# Designing a minibinder against a Parnassius triacylglycerol lipase

The target is triacylglycerol lipase from Parnassius.

Target sequence: MKKALKALFLQPLIGYSICIRETLFPITGNDEEELETDFLPVLLDHFPTTTSVKNLYHFAQVSYRRQFARFDYGVDINLDMYGYPMPPKYEVENVKMRVALFVGQNDFLSTVEDVAILKHNLPNVVQHLVIPRRKMNHVDFVLGLHMNEYLFPYIFGVLKTYESENVFSVSHPHNGRVR

Starting binder sequence: MIVLLLGDDDEDEEEEASEILSSISSFSIAIFSDDDDDDEFNEFMKSRLLKYFKEESKDYEKKKLKLKGVKIIV

Predicted structure:
């Protein structure tokens, strides 16, 4: 089945229409202009699988429950896997490091709303940027053709700010930072 | 979503933070299979990032830009 679907989807006209518009974009958010067709063979080797379906379901659990927790297998399997009937929460509040978050407006998996919850739970968010591109979807962060224009400059901006702060703290290099 | 961890030299703190945030944010490519070797996917992504960093590295040589203690989670 997967091999036959791959051969069909690699046909230039059929593959783009069926694979991208009818399968991928409803899951990730639609951004036709940013998907490079040279990547289609690699994409189709890795999607869909049982692992991919489990990961999508985990996204749904996190979003539905508004809770960053491990996979919920149900009470019986959770008891076997975790020792408790509920999946353990990720201890997000223990992340003391400085964190910068970049999120897409059109991301159906890591939504602006879910990332706002994550930001609220993190004690030290130094940057939270919704990328100013209306169609920025989930896979654009990995596959976007023009990420050098709408993503990398913002990442480099944060990195340059971090570099400047390290220069200011050079007088106390080993025992932490002077602010 | 991309998450940057901007830490100091404490590798134990970075590893713990990375594990928590990777479990949450590693979903960026979670819809793709990892049943097979996906080196082609990784190399494709690396080549795009290297192109951009090559342009920015001109500024690095001139200013000795230091990127220690930065971890990127996609």
């Amino acid at each position: 089945m997967k091999k036959a679907l791959k051969a069909l989807f690699l046909q230039p006209l059929i593959g783009y229409s069926i694979c991208i518009r009818e399968t991928l974009f409803p899951i990730t958010g639609n951004d036709e202009e940013e998907l490079e067709t040279d990547f289609l063979p690699v994409l189709l080797d890795h999607f869909p699988t049982t692992t991919s379906v489990k990961n999508l379901y985990h996204f749904a659990q996190v979003s539905y429950r508004r809770q960053f927790a491990r996979f919920d297998y149900g009470v019986d399997i959770n008891l076997d896997m975790y020792g408790y009937p509920m999946p353990p929460k990720y201890e997000v509040e223990n992340v003391k490091m400085r964190v910068a978050l970049f999120v897409g407006q059109n991301d159906f998996l890591s939504t602006v709303e879910d990332v706002a919850i994550l930001k609220h739970n993190l004690p030290n968010v130094v940057q939270h940027l919704v990328i100013p591109r209306r169609k920025m979807n989930h896979v654009d962060f990995v596959l976007g053709l023009h990420m050098n224009e709408y993503l990398f400059p913002y990442i480099f901006g944060v990195l340059k700010t971090y570099e400047s702060e390290n220069v200011f703290s050079v007088s106390h290099p080993h025992n932490g930072r002077v602010r | 979503m991309i998450v940057l961890l901007l830490g100091d030299d404490d590798e134990d703190e970075e590893e713990e933070a990375s594990e928590i945030l990777s479990s949450i944010s590693s979903f960026s490519i979670a819809i793709f299979s990892d049943d097979d070797d996906d080196d082609e996917f990784n190399e494709f992504m690396k080549s795009r990032l290297l192109k951009y960093f090559k342009e920015e590295s001109k500024d690095y040589e001139k200013k000795k830009l230091k990127l220690k203690g930065v971890k990127i989670i996609v």

All structures and binding outcomes here are computed predictions, and none is an experimental measurement.

## Trial 1: I2M and V3I

Together, I2M and V3I are predicted to improve binding. Both lie in the binder's first strand. Like the isoleucine it replaces, Met2 forms a backbone hydrogen bond with target Phe102 and nestles against that residue, Phe141, Leu151 and Ile155. Ile3 keeps valine's contact with target Leu101.

The pose shifts, bringing binder Phe27 against target Leu109 and His138, and binder Met1 against target Ser110. A flexible methionine and a slightly larger branched residue may seat the strand better on this nonpolar surface. This variant becomes the parent sequence, the design against which further substitutions are judged.

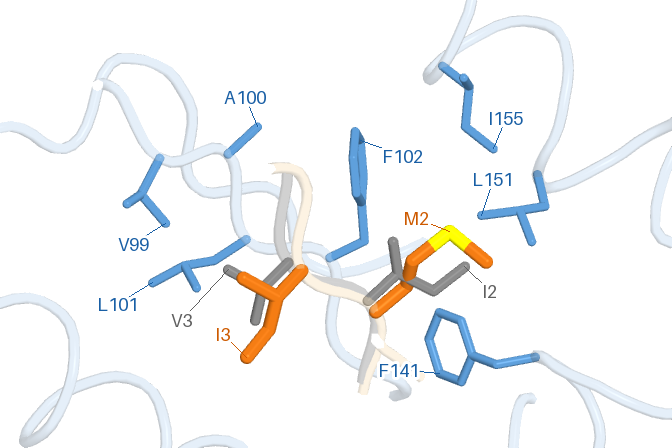
I2M and V3I near target Leu101, Phe102, Phe141, Leu151 and Ile155, with old side chains in gray, new ones in orange and target residues in blue. These views use one predicted model apiece and draw its polar contacts as dashes; the text counts only contacts that most of the models share.

## Trial 2: L21Q and I24A

The variant with L21Q and I24A is predicted to bind worse. In the parent's first helix, Leu21 rests against target Val95, and Ile24 against target Phe68 and Tyr90. The variant cannot be placed reliably, so its contacts are unknown. Making one side chain polar and shortening the other plausibly weakens the helix's hydrophobic face. Neither is kept.

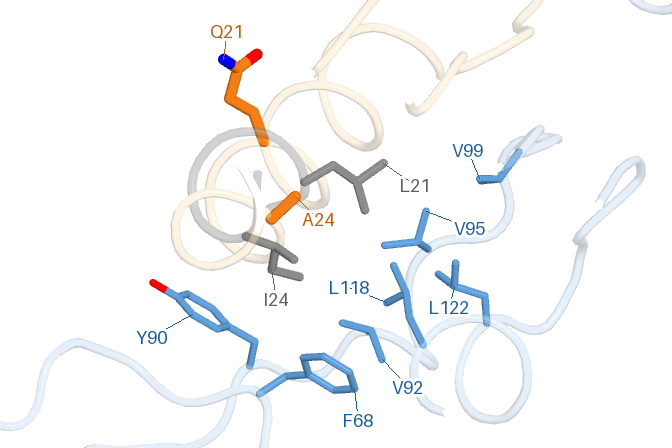
L21Q and I24A beside target Phe68, Tyr90, Val92 and Val95.

## Trial 3: S28V and R48M

S28V with R48M is predicted to leave binding about the same. In the binder's second helix, Val28 reaches target Val142, whereas serine had no lasting partner. In the third helix, Met48 retains arginine's contact with target Met147 but loses its hydrogen bond to the backbone of target Gly144. Elsewhere, a salt bridge forms between binder Lys66 and target Glu163, while some nonpolar contacts disappear. Gains and losses may cancel, and the parent sequence stays.

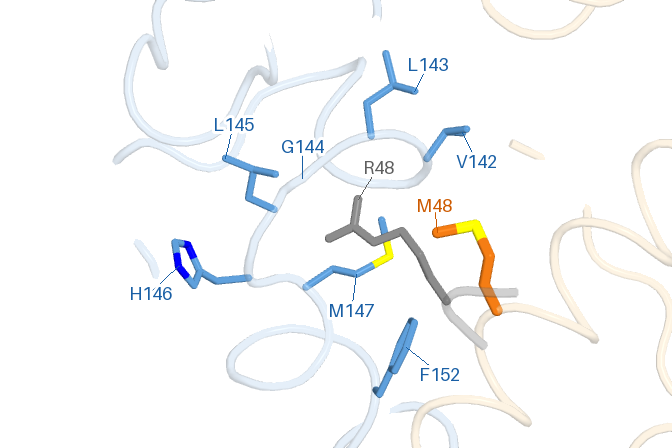
R48M near target Gly144, Met147 and Phe152.

## Trial 4: L4F, A17I and D38E

Combining L4F, A17I and D38E is expected to hurt binding. The parent's Leu4 pairs through its backbone with target Ala100 and fits against Ala100 and Phe102. Binder Ala17, in the first helix, meets target Val95, while the loop residue Asp38 has no regular partner. No dependable complex emerges for the variant. Extra bulk at position 4 or 17 could crowd the interface, and the set is discarded.

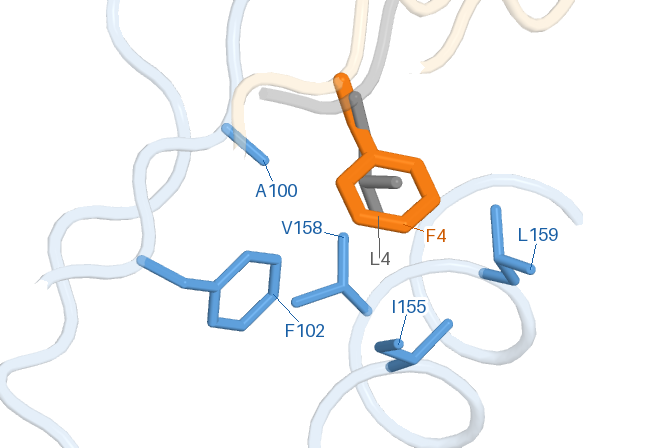
L4F among target Ala100, Phe102, Ile155, Val158 and Leu159.

## Trial 5: D9L and F53M

Little change in binding is predicted for D9L and F53M. Binder Leu9, in a loop, finds target Met97, which aspartate did not engage, but binder Glu13 loses its contact with that same residue. In the third helix, Met53 preserves phenylalanine's contact with target Phe156 and also reaches Leu159. The added nonpolar contacts bring no clear net benefit, so neither substitution is adopted.

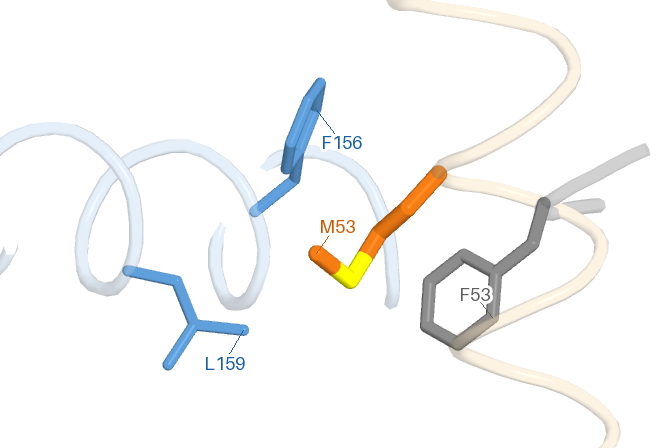
F53M next to target Phe156 and Leu159.

## Trial 6: L6Q and I20E

L6Q and I20E together are predicted to destabilize the complex. The parent's Leu6 continues the strand pairing at target Arg98 and lies against Arg98 and Tyr162. Its Ile20, in the first helix, covers target Val92 and Val95. The variant's position is uncertain, but polar groups probably suit these spots poorly, especially a charge facing valines. The parent sequence is retained.

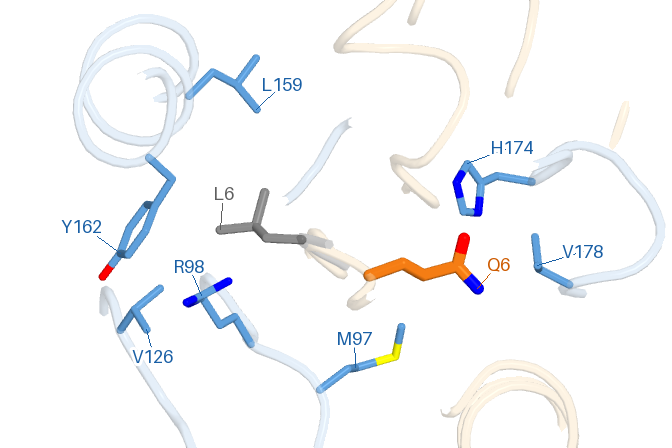
L6Q near target Met97, Arg98 and Tyr162.

## Trial 7: I3K, S26G and D59S

The combination of I3K, S26G and D59S is predicted to impair binding severely, and it yields no trustworthy pose. In the parent, Ile3 sits against target Leu101, Ser26 only grazes target Asn55 and Phe59, and the loop residue Asp59 holds no consistent contact. Lysine puts a charge beside a nonpolar partner, while glycine could loosen the binder's second helix. Either might contribute, and the whole set is dropped.

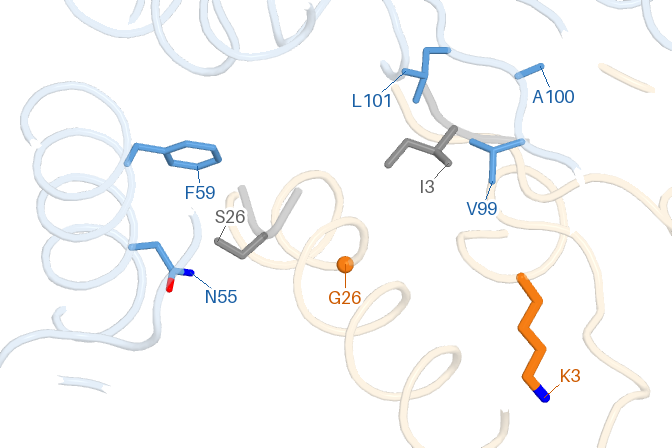
I3K and S26G with target Asn55, Phe59 and Leu101, with the variant superimposed on the parent's pose.

## Trial 8: L4R and G7H

With L4R and G7H, the binder is predicted to bind far worse. Arginine brings a long, charged side chain to the spot where Leu4 meets target Ala100 and Phe102. Histidine replaces the loop glycine whose backbone hydrogen-bonds to target Tyr162. The variant has no well-defined placement, so a buried charge or a strained loop remains conjecture. Neither substitution carries forward.

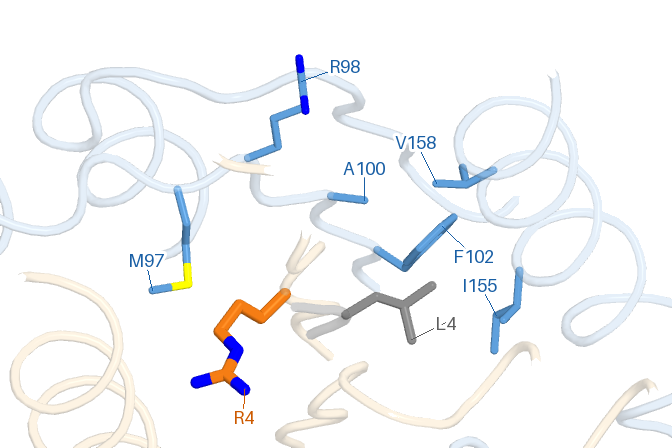
L4R near target Ala100, Phe102, Ile155 and Val158.

## Trial 9: L5H and K62A

L5H paired with K62A is predicted to impair binding. The parent's Leu5, in the first strand, merely brushes target Met97, Arg98 and Val99, and Lys62, in the fourth helix, has no persistent partner. These sparse contacts do not explain the result, and the variant's own are unresolved. The parent sequence stands.

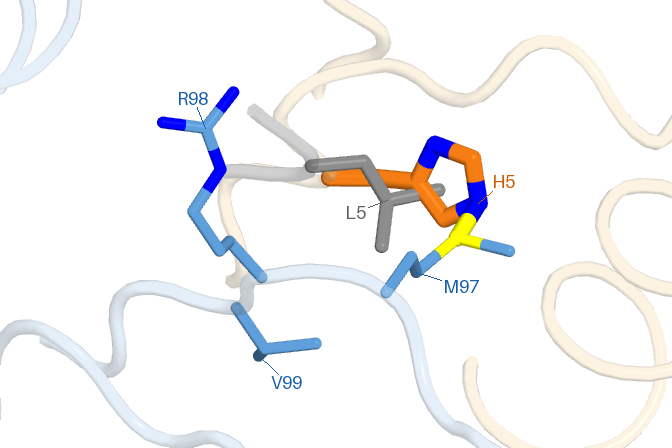
L5H beside target Met97, Arg98 and Val99.

## Trial 10: L4H, I24F and K66E

Introducing L4H, I24F and K66E is expected to hurt binding greatly, and leaves the binder's placement in doubt. Histidine puts a polar ring where Leu4 meets target Ala100 and Phe102. Phenylalanine may be too bulky where Ile24 fits against target Phe68 and Tyr90. In the fourth helix, Lys66 lightly touches target Leu159 and Glu163, so a glutamate there could repel the latter. The causes cannot be separated, and the variant is set aside.

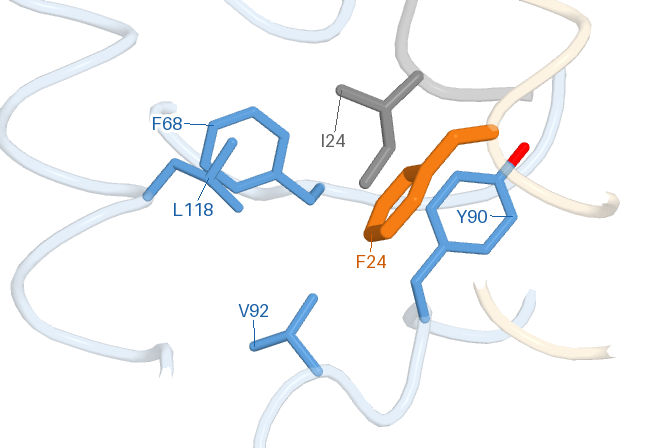
I24F among target Phe68, Tyr90, Val92 and Leu118.

## Trial 11: F53L

On its own, F53L is predicted to stabilize the complex. Binder Phe53 contacted target Phe156, whereas Leu53 also reaches Phe152 and Ile155 on the same target helix. Elsewhere, binder Ile29 gains target Val142, and binder Gly7 loses its hydrogen bond to target Tyr162.

Leucine's compact, branched shape may fit here better than an aromatic ring or the linear methionine, which was tested only alongside D9L. F53L enters the parent sequence.

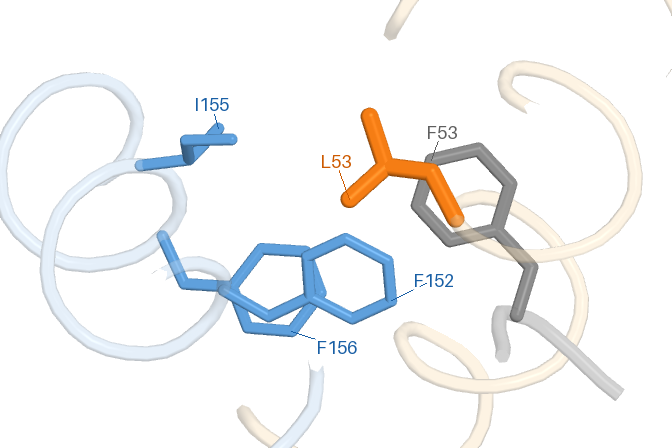
F53L with target Phe152, Ile155 and Phe156, with the old binder superimposed on the new pose.

## Trial 12: S33G and K63L

Binding is predicted to improve with S33G and K63L. In a binder loop, Gly33 gives up serine's backbone hydrogen bond to target Thr49 and only skims target His46, Thr49 and Thr51. In the fourth helix, Leu63 settles against target Leu159 and Lys160, where lysine had no stable contact.

The pose shifts, and binder Leu4 and Leu6 reach target Ile155 and Val158, respectively. New hydrophobic contact from Leu63 is a plausible cause, although glycine's flexibility may contribute. Both substitutions are kept.

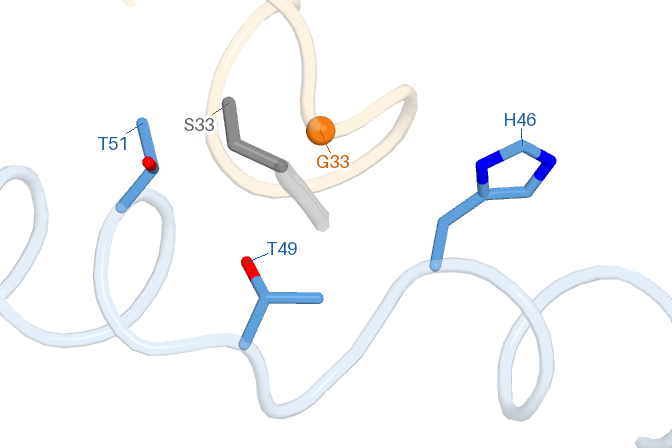
S33G near target His46, Thr49 and Thr51.

## Trial 13: E14F and I29K

The variant carrying E14F and I29K is predicted to bind better. In the binder's first helix, Phe14 meets target Met97 as glutamate did, and aromatic rings generally pair well with methionine. In the second helix, Lys29 has only glancing contact with target Asn55, against which isoleucine rested. Lysine may suit this polar neighborhood, but the contacts do not show which substitution matters. Both join the parent sequence.

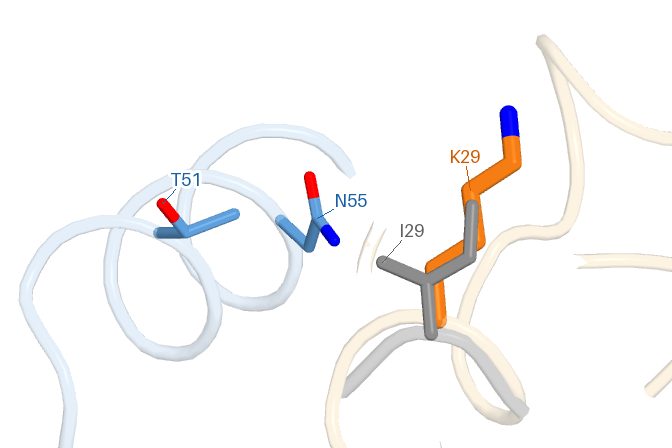
I29K beside target Thr51 and Asn55.

## Trial 14: K29Q and L63K

K29Q with L63K is predicted to destabilize the complex substantially. Binder Gln29 gains a backbone hydrogen bond to target Asn55. The restored Lys63 touches target Phe156 but gives up leucine's contacts with Leu159 and Lys160, and binder Leu6 loses target Val158. Read alongside trial 12, this suggests that leucine at position 63 is valuable, though neither trial isolates it. The parent keeps Lys29 and Leu63.

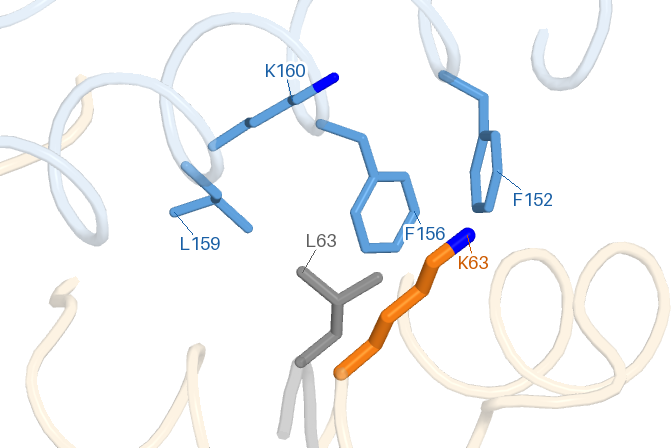
L63K near target Phe152, Phe156, Leu159 and Lys160.

## Trial 15: S25F, A30L and G69K

S25F, A30L and G69K together are expected to help binding. In a binder loop, Phe25 extends serine's contact with target Phe59 to include Phe68 and Leu118. In the second helix, Leu30 keeps alanine's contact with target Ser52 and adds Leu56. Position 69, in the fourth helix, has no regular target partner as either glycine or lysine. Fuller coverage of nonpolar surface probably helps, and lysine might also steady its helix. All are retained.

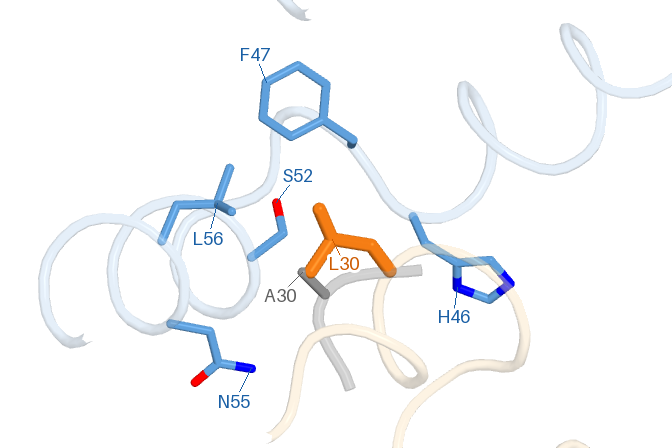
A30L near target His46, Ser52, Asn55 and Leu56.

## The best design

The trial 15 variant is the best overall and is predicted to bind far better than the starting binder, with a confidently modelled interface. It carries I2M, V3I, E14F, S25F, I29K, A30L, S33G, F53L, K63L and G69K.

Final binder sequence: MMILLLGDDDEDEFEEASEILSSIFSFSKLIFGDDDDDDEFNEFMKSRLLKYLKEESKDYEKLKLKLKKVKIIV

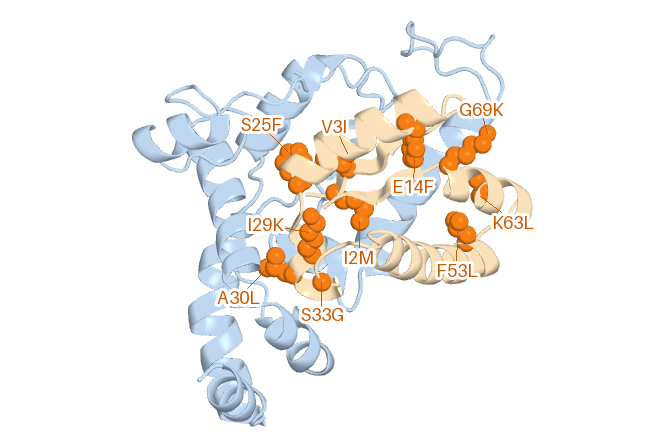
The whole final complex, with the target in pale blue, the binder in pale orange and side chains that differ from the start as orange spheres.

## What this target wants from a binder

The predictions favor a binder strand whose backbone pairs with target Arg98, Ala100 and Phe102, carrying nonpolar side chains: Met2, Ile3, Leu4 and Leu6. Along the first helix, they favor Phe14 against target Met97, Ala17, Ile20 and Leu21 around target Val95, and Ile24 against target Phe68 and Tyr90.

In and just before the second helix, the favored side chains are large and hydrophobic. Binder Phe25 covers target Phe59, Phe68 and Leu118, while binder Phe27, Leu30 and Ile31 share the surface that includes target Leu43, Leu56 and Val142. The target helix running through Phe152, Phe156 and Leu159 is matched by binder Tyr52 and leucines at 49, 53, 63 and 67. Binder Arg48 and Lys66 add hydrogen bonds to the target backbone.

The predictions disfavor polar or charged residues at binder positions 3 to 6, 20, 21 and 63, bulkier replacements for Leu4, and either shrinking or enlarging Ile24. These warnings come from combined substitutions, so each is tentative. The firmest single preference is leucine over phenylalanine at position 53, which suggests that shape matters as well as hydrophobicity.